# Side-chain swaps in an antibody Fv against LYR motif-containing protein 2

A lone tryptophan, the only one in the target sequence, marked the binding site on LYR motif-containing protein 2. It lay on a mostly helical surface where leucines and a tyrosine mingled with charged side chains. All structures and binding changes described here were computed, and none was checked by measurement.

Target sequence: MSVSRFPPATLNLKQFLQRQKVLGLYRNMLRTIRQVPEEADRKYLKDWAREEFKRNKEATDQDAIRMMITQANNHLEELKRSLALAGR

Starting Fv: VH: QVQLQQSGPRLVRPSQTLSLTCAISGDSMRSFLINPSWIRQSPSRGLEWLGRTFSYSSGGDDYAVSVKSRITVNPDTSRNQFTLQLNSVTPEDTALYYCARLPTLGPLPRKDREYWGQGTLVTVSS VL: QSALTQPASVSGSPGQSITISCTGTSSVVRYLNSVSWYQQHPDKAPKVLLYEVSKRPSGVSSRFSGSKSGNTASLTISGLQAEDQADYHCSSLDKNLRLVFGGGTKLTVL

Co-folded model of the target and the binder:
């Protein structure tokens, strides 16, 4: 059976689990971005999402990680709502 | 370099339709990320978002509850412009009207792509 | 009553720092990370000063800064200057992702 990622020495179990939650949100964001009509807009959003995920990967402060989760959920809600308003 | 230029009448009689046009220069209207929008401003209500349209890219529109029964925002991508129609106006619709291109998502895209027209004061009276 | 509450007016002297508050109700509180601030001089359209609470567009002075704590976002203007006399508006999104504005704050520089 495949072994899950071993956390870095500076991350505890709680931080690791939170990071996995953010990874799931990021993947969900990328899937949702595929529904955006214009290719240039999809590229812009993918680049933006990748930069946000990179910033989160480097975070070790629990309050910062928690804020990043909240922001990611808000962005995902905004994107999904805007797609629904646009008939997607 | 991007400019929004408004045009339309400044006096409208009650029960008639208010119509304003916004022409965009220096950029294309075709994007999901930044949408044609209308905002108005009055002393009693301050700034009030009226609506936006996705119609040039996907067919949807989104209007404020307070006006949704009376409002239409129409894109014209061939002329790179869009219009506001507000039906059955009353003196309460007297306001300074702005067109804008506003981000579809709050922090996405970056707000330095936001553009506003010069404003048109529309008076609704007999 | 607006879903975003601002003081009607604030005043300060040249060189001082002032802060304008923007307090959200339950309908907007979860979206306060999307708060923007606008400066509006007489007879001009609003101009974006800050977005995403604290981010400055290019060309906006670093004298303008923003923060958020709990249900309240704040605009701070340091080194107050006469040309800062204007109306200031906050904005955010409501639960339906529609743009809402605060009532506005008139800043007087004495």
């Amino acid at each position: 059976m495949s072994v899950s990622r071993f956390p870095p020495a500076t991350l505890n179990l709680k931080q690791f689990l939170q990071r996995q939650k953010v990874l799931g949100l990021y993947r969900n964001m990328l899937r949702t971005i595929r529904q955006v009509p214009e290719e240039a807009d999809r590229k812009y959003l993918k680049d933006w999402a990748r930069e946000e995920f990179k910033r989160n990967k480097e975070a070790t402060d629990q309050d910062a990680i928690r804020m990043m989760i909240t922001q990611a959920n808000n962005h995902l809600e905004e994107l999904k709502r805007s797609l629904a308003l646009a008939g997607r | 370099q991007v400019q929004l230029q408004q045009s339309g009448p400044r006096l409208v009689r009650p029960s008639q339709t208010l119509s304003l046009t916004c022409a965009i220069s220096g950029d294309s209207m075709r994007s999901f990320l930044i949408n044609p929008s209308w905002i108005r401003q009055s002393p009693s209500r301050g700034l009030e978002w009226l609506g936006r349209t996705f119609s040039y890219s996907s067919g949807g529109d989104d209007y404020a509850v307070s006006v949704k029964s009376r409002i239409t925002v129409n894109p014209d991508t061939s002329r790179n412009q869009f219009t506001l129609q507000l039906n059955s106006v009353t003196p309460e619709d007297t306001a300074l009207y702005y067109c804008a291109r506003l981000p579809t998502l709050g922090p996405l895209p970056r707000k330095d792509r936001e553009y506003w027209g010069q404003g048109t004061l529309v008076t609704v009276s007999s | 009553q607006s879903a975003l509450t601002q003081p009607a007016s604030v005043s300060g002297s040249p060189g001082q720092s002032i802060t304008i508050s923007c307090t959200g109700t339950s309908s907007v509180v979860r979206y306060l990370n999307s708060v923007s601030w606008y400066q509006q001089h007489p007879d001009k359209a609003p101009k974006v000063l800050l977005y995403e609470v604290s981010k400055r567009p290019s060309g906006v002075s670093s004298r303008f800064s923003g923060s958020k704590s709990g249900n309240t976002a704040s605009l701070t203007i340091s080194g107050l200057q006469a040309e800062d006399q204007a109306d200031y508006h906050c904005s955010s999104l409501d639960k339906n992702l529609r743009l809402v504005f605060g009532g506005g704050t008139k800043l007087t520089v004495l």

Numbering runs sequentially along each chain. The prefixes H: and L: mark the binder's heavy and light chains, and target residues have no prefix.

In the starting model, CDR-H1 lay around Asp41, CDR-H2 covered Ser82, Leu85 and Ala86, and CDR-H3 stretched from Tyr44 and Trp48 across to His75, Glu78 and Leu79. CDR-L3 met Glu78 and Arg81.

## Design 1: H:R110M

Predicted binding after H:R110M was stronger than that of the starting Fv. In CDR-H3, H:Arg110 had made a backbone hydrogen bond with Tyr44. The methionine held no steady contact in this model, but nearby H:Leu108 gained packing against Tyr44, so the benefit may have come from how the loop settled. This design became the running best.

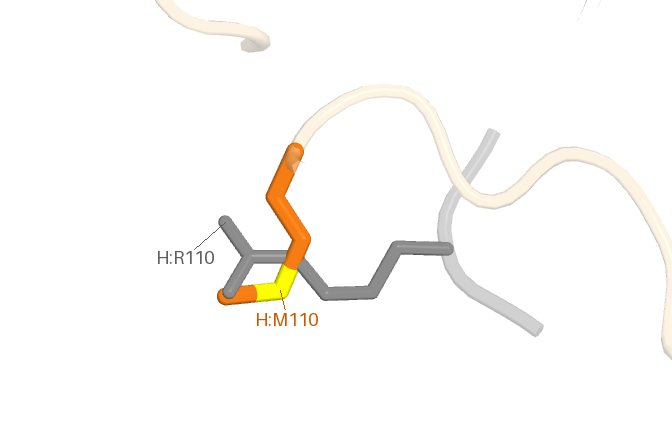
H:R110M, with the old side chain in gray and the new one in orange, and the old binder laid onto the new pose; target residues, otherwise blue, were too distant to draw. Here and below, any dashes link polar atoms that lie close in one sampled model; the discussion ignores those that don't recur across predictions.

## Design 2: H:R52E

With H:R52E, predicted binding deteriorated relative to the running best. H:Arg52 in CDR-H2 had hydrogen-bonded to Ser82 while sitting near the like charge of Arg81. Glutamate removed that repulsion but found no lasting partner. New hydrogen bonds formed elsewhere, while the salt bridge from L:Arg30 to Glu77 and the packing of H:Leu108 on Tyr44 disappeared. The arginine stayed.

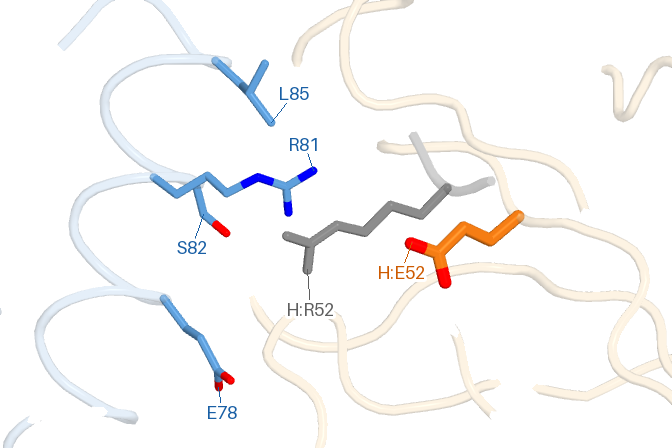
H:R52E beside target residues Glu78, Arg81, Ser82 and Leu85.

## Design 3: H:F54G

Per the model, binding after H:F54G moved sharply downward. The ring of H:Phe54 in CDR-H2 had covered Ser82, Leu85 and Ala86, and glycine had no side chain to put in its place. The pose shifted, trading the Glu77 salt bridge for one between H:Arg113 and Asp41, among other changes. The ring probably helped anchor the Fv at this helix end, and it was retained.

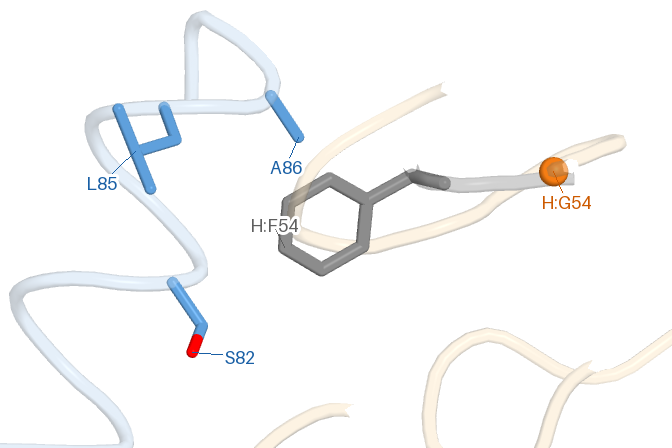
H:F54G with target residues Ser82, Leu85 and Ala86.

## Design 4: H:R113P

With H:R113P, the modelled binder appeared to hold the target less tightly. H:Arg113 in CDR-H3 had only grazed Tyr44, and proline made no stable contact. H:Ser57 picked up Ala86, but H:Leu108 lost Tyr44. Because proline restricts the backbone, a change in loop shape was a plausible cause. The swap was dropped.

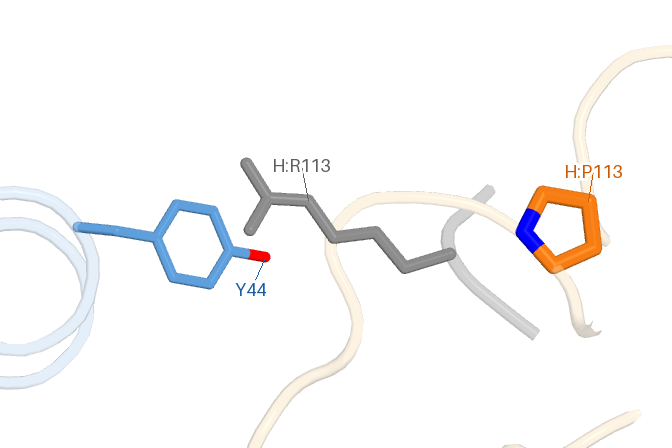
H:R113P near the target's Tyr44.

## Design 5: H:F32Y

Computed binding after H:F32Y was weaker. H:Phe32 in CDR-H1 had nestled among Val36, Pro37, Leu79, Ser82, Leu83 and Ala86. Tyrosine kept the backbone hydrogen bond to Asp41 but packed only against Pro37 and Ala86. Its hydroxyl was probably too polar or too bulky for this largely hydrophobic pocket, and the running best was unchanged.

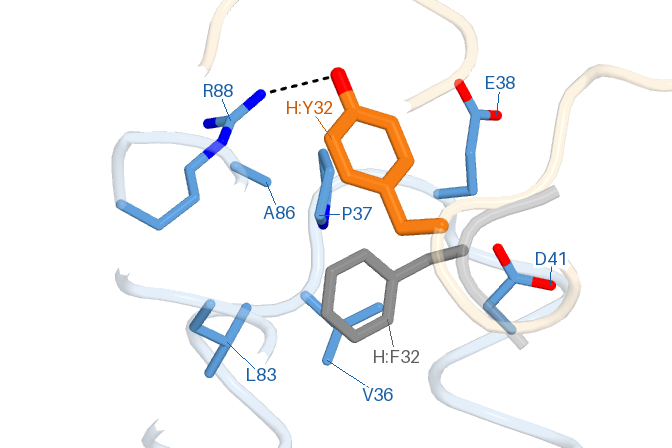
H:F32Y among target residues including Val36, Pro37, Asp41, Leu83 and Ala86.

## Design 6: H:L105I

For H:L105I, predicted binding improved on the running best. H:Leu105 in CDR-H3 had merely brushed His75 and Glu78, whereas isoleucine packed against both and against Leu79. Branching closer to the backbone seemed to fit this helix face better. Elsewhere, H:Tyr56 met Glu38, L:Leu93 met Glu78, and L:Ser34 hydrogen-bonded to Asn74. The swap was carried forward alongside H:R110M.

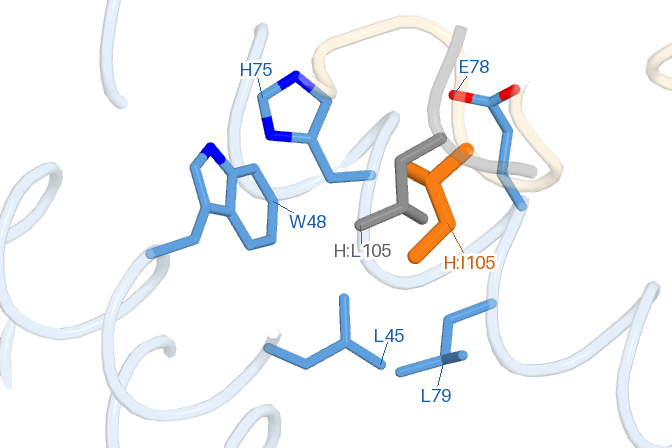
H:L105I with target residues Leu45, Trp48, His75, Glu78 and Leu79.

## Design 7: H:R52M

In the model, H:R52M moved binding downward. Methionine made only glancing contact with Leu85 and could not replace the hydrogen bond to Ser82. Since both an acidic and a neutral replacement had fared worse, that bond probably outweighed the cost of placing arginine near Arg81. The swap was set aside.

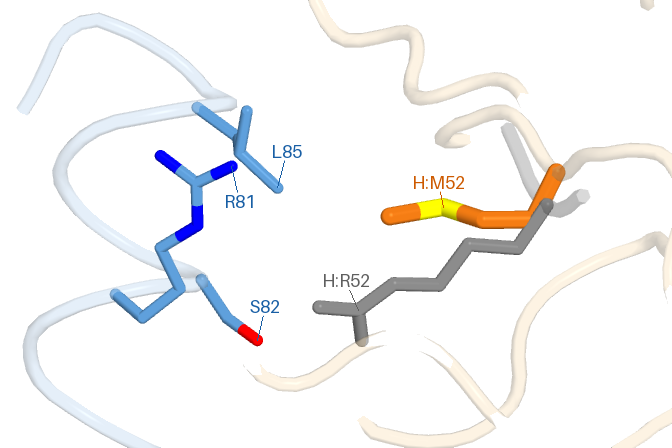
H:R52M beside target residues Arg81, Ser82 and Leu85.

## Design 8: H:L108F

With H:L108F, the binder was predicted to hold the target far less tightly. H:Leu108 in CDR-H3 had rested on Trp48, and phenylalanine reached Leu45, His75 and Leu79 as well. However, H:Leu33 lost Tyr44 and H:Arg52 lost its bond to Ser82. The larger ring may have won its contacts by crowding the rest of the interface out of position. Leucine stayed.

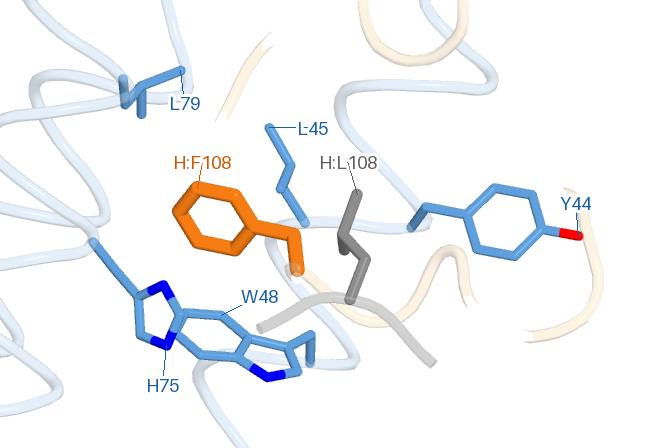
H:L108F among target residues Tyr44, Leu45, Trp48, His75 and Leu79.

## Design 9: L:N33D

Predicted binding after L:N33D was stronger. At this CDR-L1 position, asparagine and aspartate both lay against Met67 and Thr70 and made a backbone hydrogen bond with Gln71. The swap added a negative charge with little change in shape, and the contacts did not explain the gain. It joined H:R110M+H:L105I in the running best.

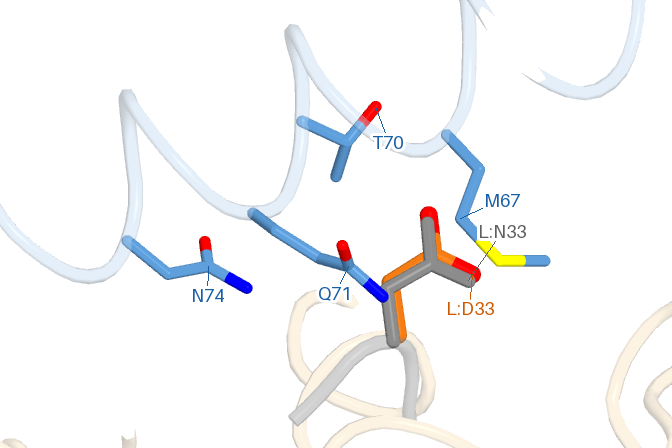
L:N33D with target residues Met67, Thr70, Gln71 and Asn74.

## Design 10: H:I105K

For H:I105K, computed binding deteriorated greatly relative to the running best. Isoleucine had packed against Glu78 and Leu79. Lysine kept only Glu78 and formed no salt bridge with it, although H:Phe32 gained contact with Ala86. A charge beside the hydrophobic Leu79 probably paid a high price for shedding water. The swap was discarded.

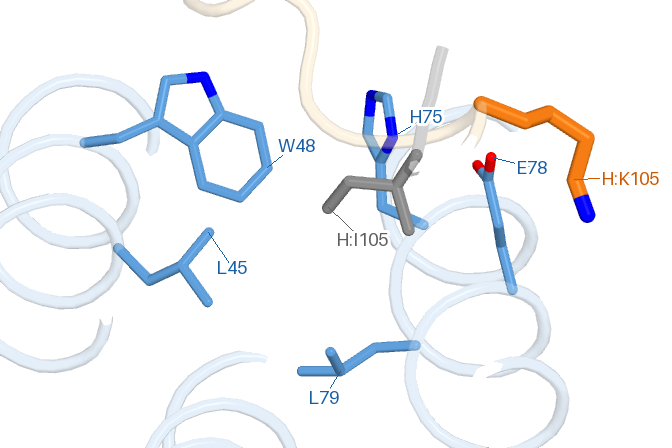
H:I105K facing target residues Leu45, Trp48, His75, Glu78 and Leu79.

## Design 11: H:I105H

Per the model, binding after H:I105H moved neither clearly up nor down. Histidine preserved the packing against Glu78 and Leu79, suggesting that a mostly uncharged ring could stand in for isoleucine. H:Arg30 gained Glu38, while H:Phe32 lost Leu79 and H:Gly106 lost its backbone hydrogen bond to Glu78. The running best kept isoleucine.

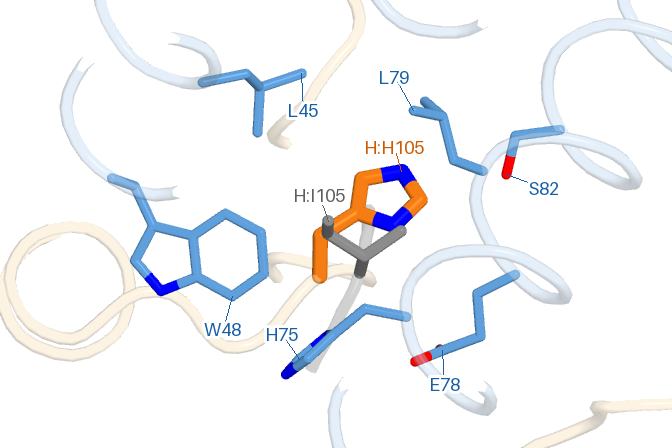
H:I105H with target residues including His75, Glu78, Leu79 and Ser82.

## Design 12: H:I105R

With H:I105R, the modelled binder appeared to grip the target much less tightly. Arginine gave up the packing on Glu78 and Leu79 for a backbone hydrogen bond with His75, and both H:Gly106 and L:Leu93 lost Glu78. As with lysine, a long cationic side chain seemed ill suited here despite the neighbouring acid. The swap was not kept.

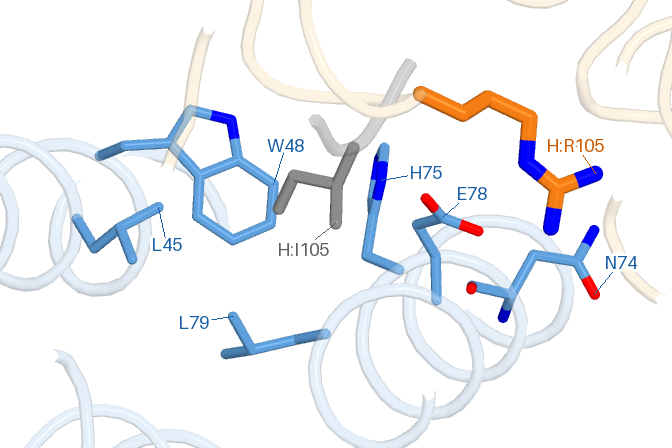
H:I105R near target residues including Asn74, His75, Glu78 and Leu79.

## Design 13: H:P109L

Predicted binding after H:P109L was about the same. H:Pro109 in CDR-H3 had leaned on Trp48, and leucine lay against Tyr44 instead. H:Met110, which by then touched Tyr44 in the running best, lost that contact. The exchange apparently evened out, and proline remained.

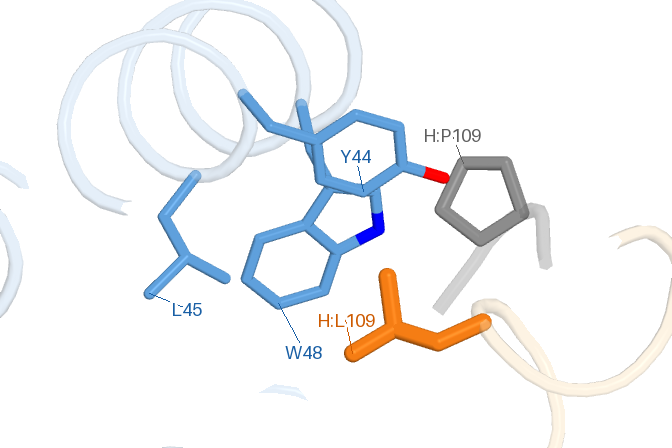
H:P109L beside target residues Tyr44, Leu45 and Trp48.

## Design 14: L:R30I

For L:R30I, predicted binding deteriorated steeply. L:Arg30 in CDR-L1 had formed a salt bridge with Glu77, while the shorter, uncharged isoleucine found no steady partner. L:Leu97 gained Glu78, but H:Ile105 lost it, and the bond from H:Arg52 to Ser82 broke. The charge pair may thus have steadied both chains on this helix. The arginine was retained.

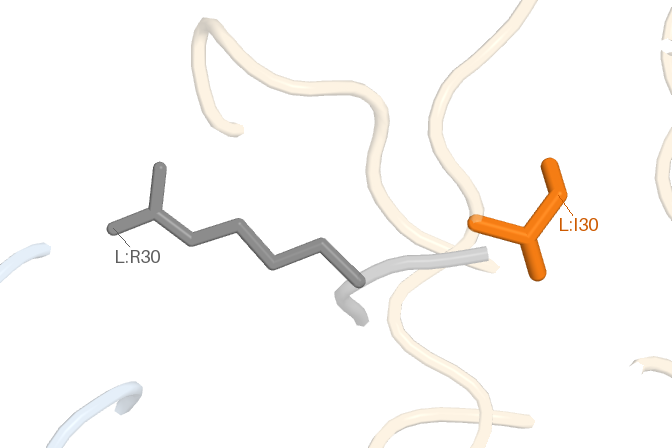
L:R30I, with the old binder superimposed on the new pose and no target residue near enough to draw.

## Design 15: H:L33K

In the model, H:L33K moved binding far downward. H:Leu33 in CDR-H1 had packed against Asp41, Tyr44 and Leu45. Lysine kept Tyr44 and formed a salt bridge with Asp41, but lost Leu45. Contacts also rearranged elsewhere: H:Ser31 lost its hydrogen bond to Asp41, and H:Arg52 left Ser82 for Glu78. The new charge pairs apparently could not repay the lost packing and hydrogen bonds, and the swap was dropped.

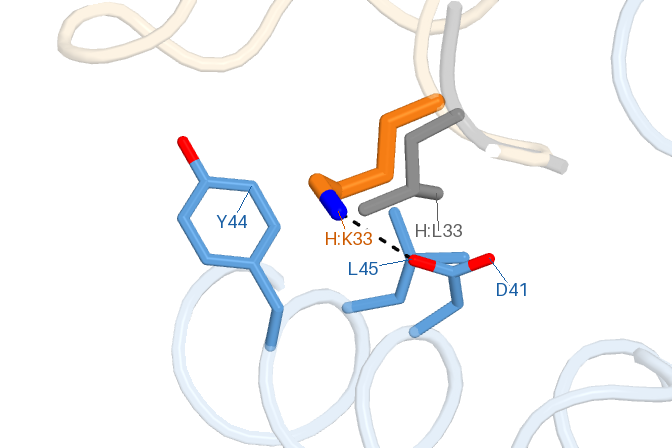
H:L33K with target residues Asp41, Tyr44 and Leu45.

## The Fv with H:R110M+H:L105I+L:N33D

The best design overall carried H:R110M+H:L105I+L:N33D. It was predicted to bind far better than the starting Fv, and its interface was modelled with confidence.

Final Fv: VH: QVQLQQSGPRLVRPSQTLSLTCAISGDSMRSFLINPSWIRQSPSRGLEWLGRTFSYSSGGDDYAVSVKSRITVNPDTSRNQFTLQLNSVTPEDTALYYCARLPTIGPLPMKDREYWGQGTLVTVSS VL: QSALTQPASVSGSPGQSITISCTGTSSVVRYLDSVSWYQQHPDKAPKVLLYEVSKRPSGVSSRFSGSKSGNTASLTISGLQAEDQADYHCSSLDKNLRLVFGGGTKLTVL

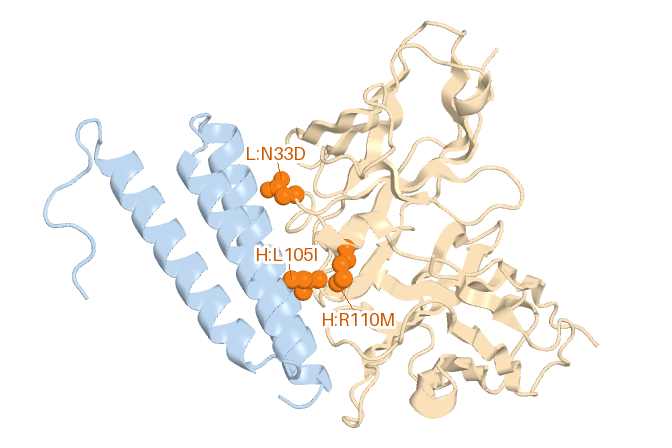
The whole final complex, with the target in pale blue, the binder in pale orange and the side chains that differ from the start as orange spheres.

## What the target wanted

The predictions favored well-fitted hydrophobic side chains on the heavy chain: H:Phe32 in the pocket by Val36 and Leu83, H:Leu33 against Tyr44 and Leu45, H:Phe54 over Leu85 and Ala86, and H:Leu108 on Trp48. Against Glu78 and Leu79 they preferred isoleucine to leucine at H:105, with histidine about as good. Methionine outranked arginine at H:110, and H:109 accepted proline or leucine.

Among polar residues, they favored L:Arg30 paired with Glu77, H:Arg52 bonded to Ser82, and aspartate at L:33. They disfavored positive charge at H:33 or H:105, a hydroxyl on the H:32 ring, phenylalanine at H:108, proline at H:113, and removal of the H:54 ring. An added salt bridge or broader local packing brought no predicted benefit when established contacts were lost along with it.